# Minibinder design against a DUF4352 domain-containing protein

The target is a DUF4352 domain-containing protein from Mycobacteroides abscessus.

Target sequence: MRDGKFAFVVTQVERPGKTVGAANNQFMQEDAQGEWIVIHMTVTNIGKVSQSFWPSAQVLKVGDKSYESSSLAAMYLDSSHTDINPGNSIQVRVPFDVPEGAQPNKIILHDSSLSGGAAVTL

Starting binder: SRAELEKIKSQFVEGVDFLISKLGEMFSKKKVEGFLNSVEGSKEYKKFVKELKASPYSVKKVNKAHRKLQRIFEKKVMKFIKENN

Predicted complex (target, then binder):
Amino acid sequence: MRDGKFAFVVTQVERPGKTVGAANNQFMQEDAQGEWIVIHMTVTNIGKVSQSFWPSAQVLKVGDKSYESSSLAAMYLDSSHTDINPGNSIQVRVPFDVPEGAQPNKIILHDSSLSGGAAVTL
Amino acid sequence: SRAELEKIKSQFVEGVDFLISKLGEMFSKKKVEGFLNSVEGSKEYKKFVKELKASPYSVKKVNKAHRKLQRIFEKKVMKFIKENN
Repeated sequence: MRDGKFAFVVTQVERPGKTVGAANNQFMQEDAQGEWIVIHMTVTNIGKVSQSFWPSAQVLKVGDKSYESSSLAAMYLDSSHTDINPGNSIQVRVPFDVPEGAQPNKIILHDSSLSGGAAVTL
Repeated sequence: SRAELEKIKSQFVEGVDFLISKLGEMFSKKKVEGFLNSVEGSKEYKKFVKELKASPYSVKKVNKAHRKLQRIFEKKVMKFIKENN
């Protein structure tokens, strides 16, 4: 019996530059140390119970280097923690602070912090 | 200028209200109040508020204090989510 499983579809790799958040309010923005890469995806609960999606559980790979998503930037993108009922899908934006000019090659997507994750080639 | 100060204050209030709303969607009122007390008790938050209220105020000092507060706030949000998940 399967519980709390997600299906992931990456829909866009966005490169918004140095800053994410509300364009007209500096207190609703977050600056990257390097630059932002924002991964757009559809997350579907293919399990039988409600399951939480956490941007902070997702890992971006740039070669052999790993980058965790920024929780604060995710909140400013309105993509923080979300509970997903069985059969439902959400569209999320997951931000990663990476070195300028970085070329991400995959993302490791998790349905929990204990899962081994699902690799998606970018 | 006075108009610049009023805009900064208004934007700050809007940003705080947004963050309180987002945290309230994720956690109980009691947990969010505990988190906000932790942020409001920090020296970074106190310094930022002090620079916003300064007379004369300095845009450079406000921006510096804002950057320090954002860095600490990100760490506190990550810790709070981990501890209450």

All structures and binding effects here are model predictions, so experiments might show something different.

## 1. Gly15 to alanine

The first variant has alanine in place of Gly15, a helix 1 residue that only grazes the target's Asn25, Phe27 and Met28. The predicted interaction is undisturbed by the mutation, and the starting design remains the parent. The new methyl group rests against target Phe27 and Met28, apparently fitting without adding much.

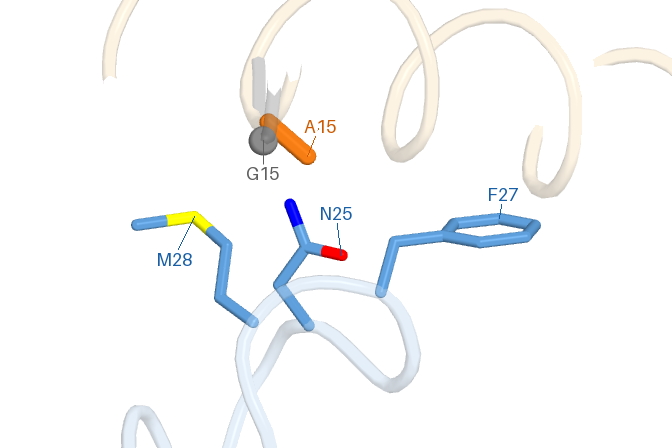
Alanine (orange) in place of binder Gly15 (gray), with target Asn25, Phe27 and Met28 in blue. Here and below, any dashes link polar atoms that lie close in one sampled model; a bond that most other predictions lack is treated as absent in the text.

## 2. His66 to asparagine

Helix 4 takes asparagine in place of His66, which lies against target Phe27. For predicted binding, this is detrimental, and histidine stays. The variant cannot be placed reliably on the target, so a lost ring-to-ring contact is only a possible cause.

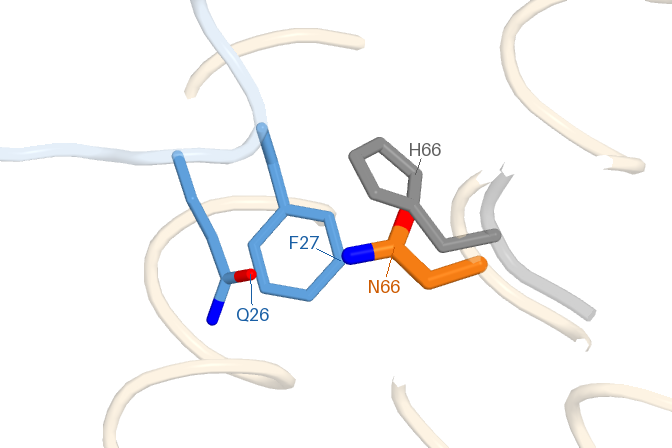
Asparagine in place of binder His66, overlaid on the parent's pose near target Gln26 and Phe27.

## 3. Glu74 to asparagine

This variant has asparagine in place of Glu74, which reaches from helix 4 to target Leu72 and sits near the negatively charged target Glu30. Versus the parent, it is predicted to bind far better, and it becomes the new parent.

Asn74 hydrogen-bonds to the target's Gln29 backbone, Glu30 and Tyr76, and touches its Leu72 and Tyr76. Nearby, binder Gln70 gains contacts with target Phe27 and Gln29. Exchanging charge repulsion for a neutral amide that both donates and accepts hydrogen bonds probably explains the gain.

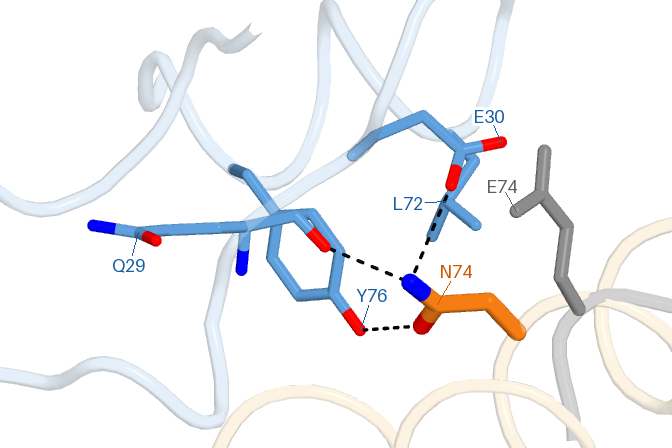
Asparagine in place of binder Glu74, overlaid in the variant's pose with target Gln29, Glu30, Leu72 and Tyr76.

## 4. Gln70 to arginine

Next comes arginine in place of Gln70, a helix 4 residue that touches target Phe27 and hydrogen-bonds to the target's Gln29 backbone. Predicted binding goes down sharply, and the parent stands. Arg70 bonds to the target's Gln26 backbone and forms a salt bridge with its Asp31. However, target Phe27 loses packing and binder Asn74 loses its backbone bond, which may outweigh those additions.

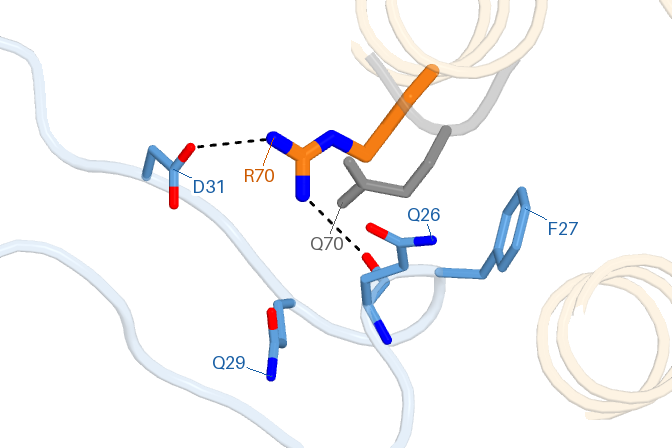
Arginine in place of binder Gln70, with target Gln26, Phe27, Gln29 and Asp31.

## 5. Phe12 to glutamate

Helix 1 takes glutamate in place of Phe12, which rests on target Phe27. Due to this mutation, the modelled interaction is severely undermined, and the variant is dropped. No dependable pose emerges, but a charge is plausibly costly against an aromatic ring.

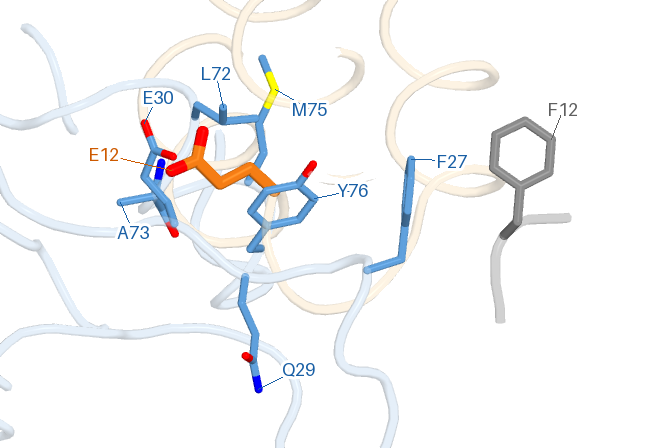
Glutamate in place of binder Phe12, overlaid on the parent's pose near target Phe27, Leu72 and Tyr76.

## 6. Gln70 to lysine

Here lysine stands in place of Gln70, the binder's link to target Phe27 and the Gln29 backbone. For binding to the target, lysine is predicted to be detrimental and is not kept. It preserves those contacts and adds hydrogen bonds to the target's Phe27 backbone and Tyr76. The cost may lie with binder Asn74, which again loses its backbone bond and also stops packing against target Tyr76.

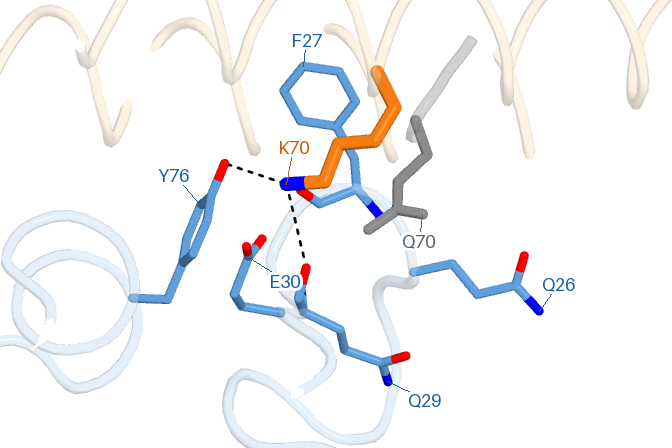
Lysine in place of binder Gln70, with target Phe27, Gln29 and Tyr76.

## 7. Gly15 to leucine

This variant puts leucine in place of Gly15, which skims the target loop at Asn25, Phe27 and Met28. Versus the parent, it is expected to bind far worse and is discarded. Its placement is uncertain, but a gap that admits alanine may well be too tight for leucine.

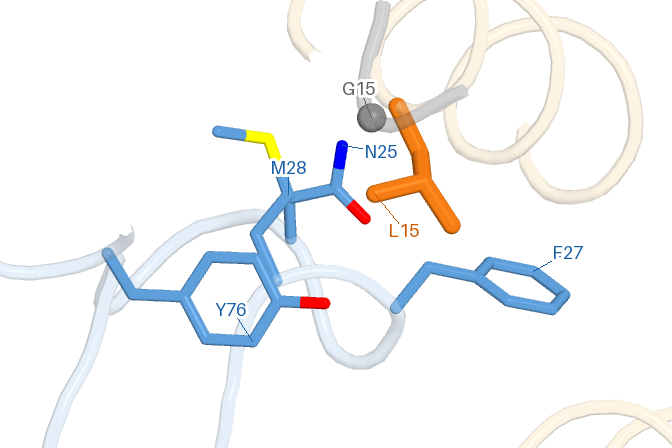
Leucine in place of binder Gly15, with target Asn25, Phe27, Met28 and Tyr76.

## 8. Phe12 to threonine

The mutation is threonine in place of Phe12, a helix 1 partner of target Phe27. Computed binding goes up, and threonine is carried forward. Thr12 still touches that target ring, and binder Leu69 now reaches it too. A smaller, uncharged side chain may let the ring settle between helices 1 and 4 without the penalty of glutamate's charge.

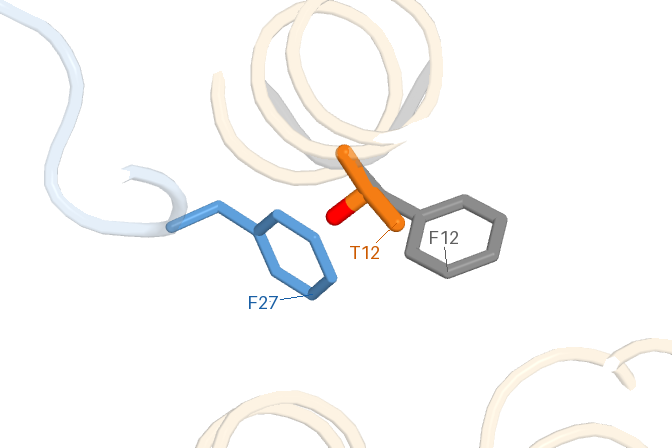
Threonine in place of binder Phe12, with target Phe27.

## 9. Phe73 to methionine

Helix 4 takes methionine in place of Phe73, another neighbour of target Phe27. Due to the swap, the predicted interaction is greatly undermined, so phenylalanine stays. Met73 keeps the contact, but binder Gln70 loses its bond to the target's Phe27 backbone. A flexible chain probably supports this pocket less well than a rigid ring.

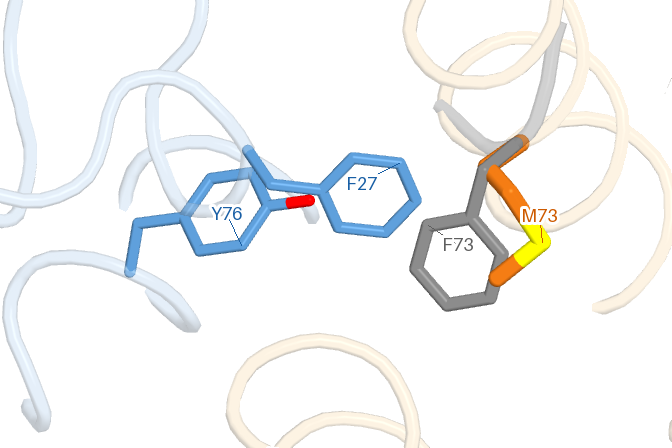
Methionine in place of binder Phe73, with target Phe27 and Tyr76.

## 10. Gln70 to arginine, with Thr12

The parent now carrying Thr12 receives arginine in place of Gln70, which touches target Phe27 and bonds to the target backbone at Phe27 and Gln29. For predicted binding, the mutation is neutral, and glutamine stays. Arg70 meets the target's Gln26 backbone and Asp31 as before, but also lies against its Phe27 and Gln29. Binder Asn74 loses nothing this time, which may explain the difference from variant 4.

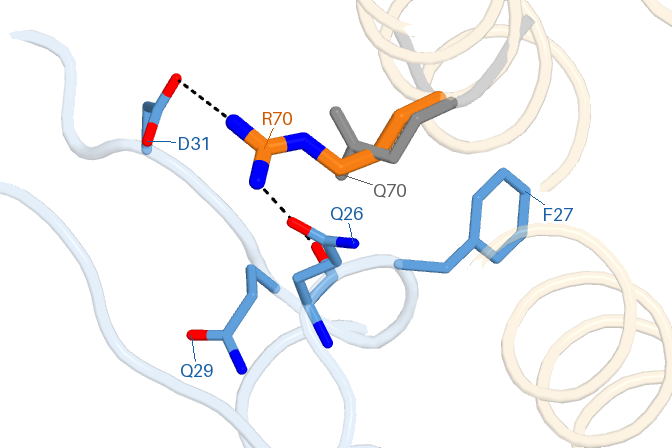
Arginine in place of binder Gln70, with target Gln26, Phe27, Gln29 and Asp31.

## 11. Leu19 to valine

This variant has valine in place of Leu19, which extends from helix 1 to Leu72 and Tyr76 on a target helix. Versus the parent, it is predicted to bind better, and it takes over as parent. Val19 retains only the Tyr76 contact, while binder Lys22 trades its salt bridge with target Asp78 for packing against target Met75. The shorter side chain may ease the fit, though the contacts offer no clear explanation.

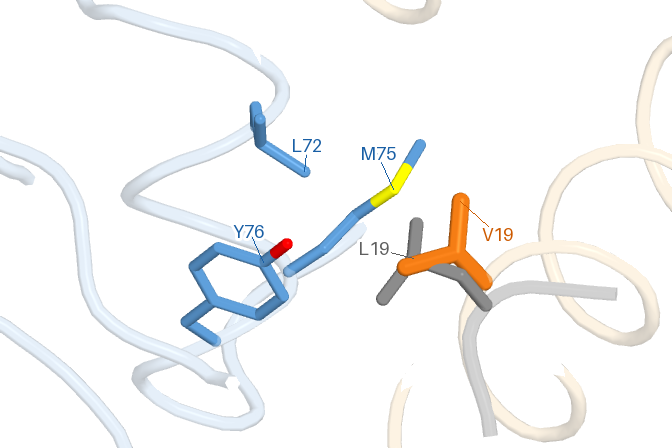
Valine in place of binder Leu19, with target Leu72, Met75 and Tyr76.

## 12. Asn74 to glutamate

Glutamate returns in place of binder Asn74, which touches target Leu72 and hydrogen-bonds to the target's Gln29 backbone and Tyr76. Modelled binding goes down, and asparagine is retained. Glu74 keeps only the leucine contact, which supports the idea that the amide's hydrogen bonds matter.

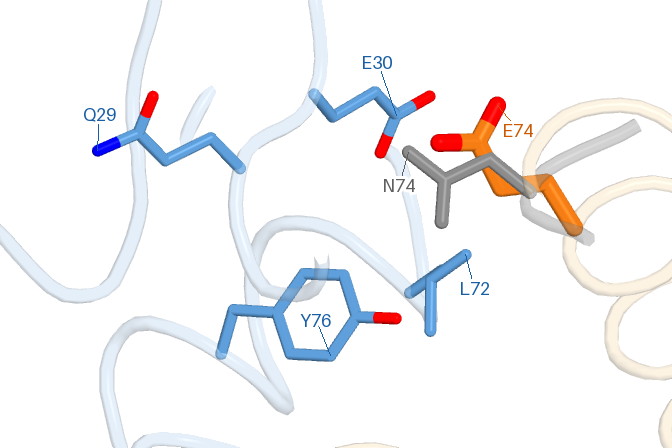
Glutamate in place of binder Asn74, with target Gln29, Glu30, Leu72 and Tyr76.

## 13. Lys22 to tyrosine

Helix 1 takes tyrosine in place of Lys22, which leans on target Met75. Due to this mutation, the computed interaction is undermined, and lysine stays. Tyr22 touches both Met75 and Ser80 of the target, so the contacts do not account for the decline.

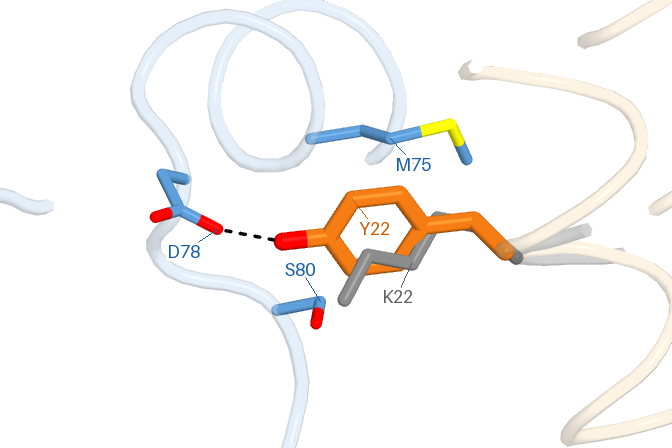
Tyrosine in place of binder Lys22, with target Met75, Asp78 and Ser80.

## 14. Gln70 to arginine, with Thr12 and Val19

The current parent receives arginine in place of Gln70, which now bonds to the target backbone at Gln26 and Phe27 and touches the latter's ring. For binding, the change is predicted to be neutral and is not adopted. Arg70 packs against target Phe27 and Gln29, and its salt bridge to target Asp31 perhaps offsets the lost backbone bonds.

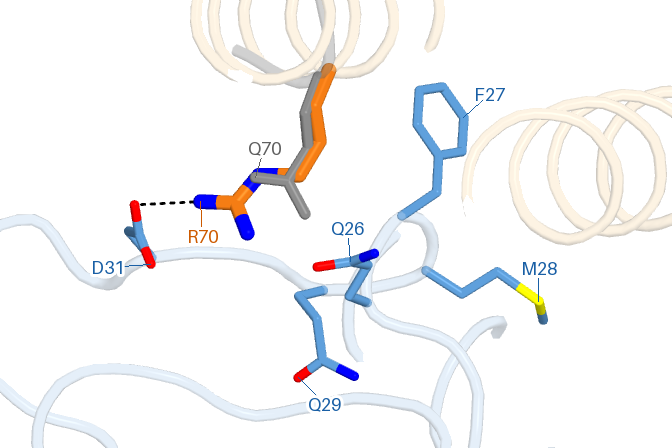
Arginine in place of binder Gln70, with target Gln26, Phe27, Gln29 and Asp31.

## 15. Val77 to leucine

This variant has leucine in place of Val77, a helix 4 contact of target Leu72. Versus the parent, it is expected to bind worse and is set aside. Leu77 holds the same contact, but binder Gln11 and Gln70 lose backbone bonds to the target's Gln26–Phe27 stretch. Although other polar contacts form, the extra bulk may nudge the binder off that loop.

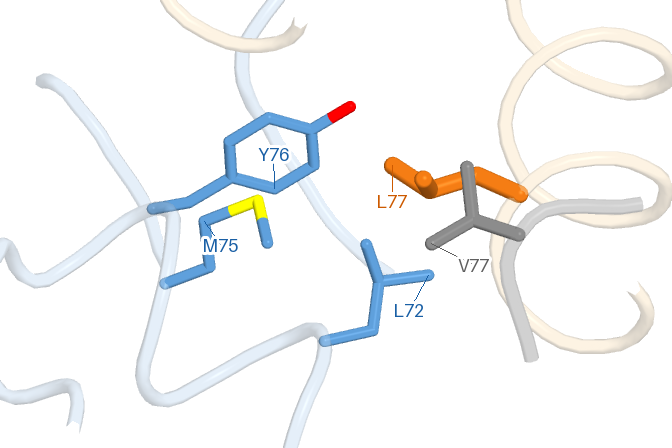
Leucine in place of binder Val77, with target Leu72, Met75 and Tyr76.

## 16. Arg67 to histidine

Helix 4 takes histidine in place of Arg67, which forms a salt bridge with target Asp31. Predicted binding stays put, and the parent is unchanged. His67 makes no lasting contact with the target, suggesting that the bridge contributes little.

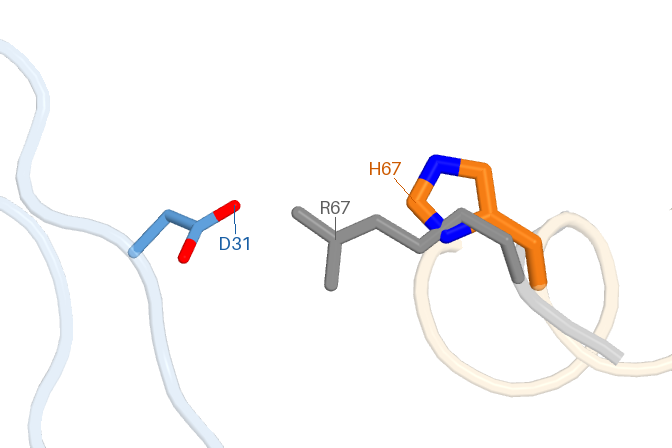
Histidine in place of binder Arg67, with target Asp31.

## 17. Gly15 to proline

The mutation is proline in place of binder Gly15, which brushes target Asn25, Phe27 and Met28. Due to proline, the predicted interaction is badly undermined, and glycine stays. No trustworthy pose is available, but proline lacks a backbone amide hydrogen and probably distorts helix 1.

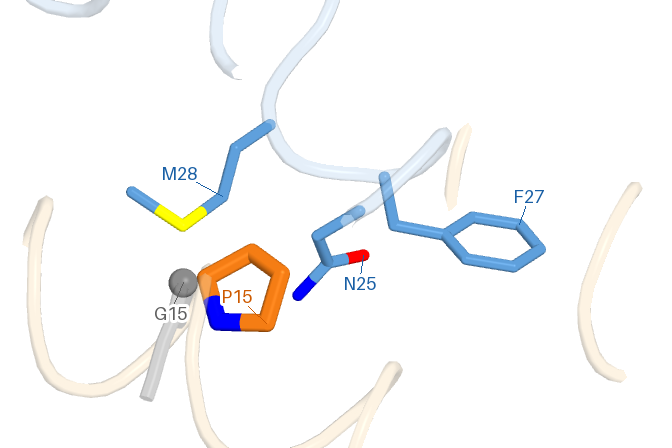
Proline in place of binder Gly15, with target Asn25, Phe27 and Met28.

## 18. Phe18 to glycine

Helix 1 takes glycine in place of Phe18, whose ring spans target Met28 and Met75. For modelled binding, this is highly detrimental, and phenylalanine is kept. Gly18 has no stable hold on the target, the binder shifts, and its Gln11 loses a bond to the target's Gln26 backbone. The ring likely serves as a hydrophobic anchor, and glycine may also loosen the helix.

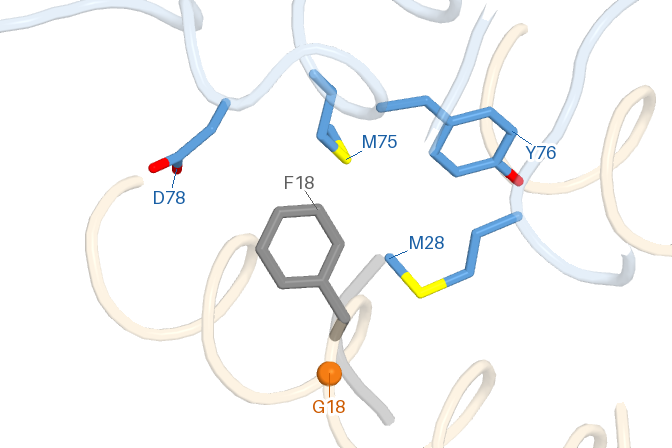
Glycine in place of binder Phe18, with target Met28, Met75, Tyr76 and Asp78.

## The resulting design

The best design is variant 11, which combines Thr12, Val19 and Asn74. It has a confidently modelled interface and is predicted to bind far better than the start.

Final binder: SRAELEKIKSQTVEGVDFVISKLGEMFSKKKVEGFLNSVEGSKEYKKFVKELKASPYSVKKVNKAHRKLQRIFNKKVMKFIKENN

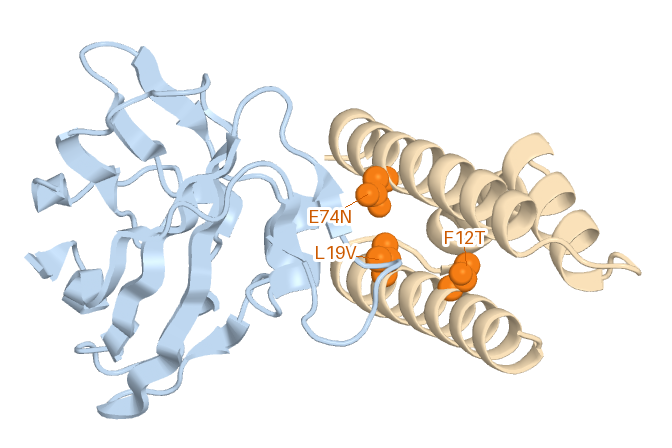
The final complex, with the target pale blue, the binder pale orange and the mutated side chains as orange spheres.

## What this target wants

The predictions favor a binder that surrounds the target's Phe27, here with Thr12, Val16, His66, Gln70 and Phe73. They prefer rings at binder positions 66 and 73, and small, uncharged threonine at 12. Alongside, binder Phe18 bridges target Met28 and Met75, while compact valines at 19 and 77 suit target Tyr76 and Leu72 better than leucines do.

Among polar groups, the predictions favor neutral amides that reach the target backbone, notably binder Asn74, accompanied by Gln11 and Gln70. Salt bridges to target Asp31 bring no evident gain, and tolerance of arginine at binder position 70 depends on the surrounding sequence.

Binder position 15 is best left as glycine or alanine, avoiding leucine and proline. The predictions also disfavor glutamate at 12 or 74, lysine at 70, tyrosine at 22 and removal of the ring at 18.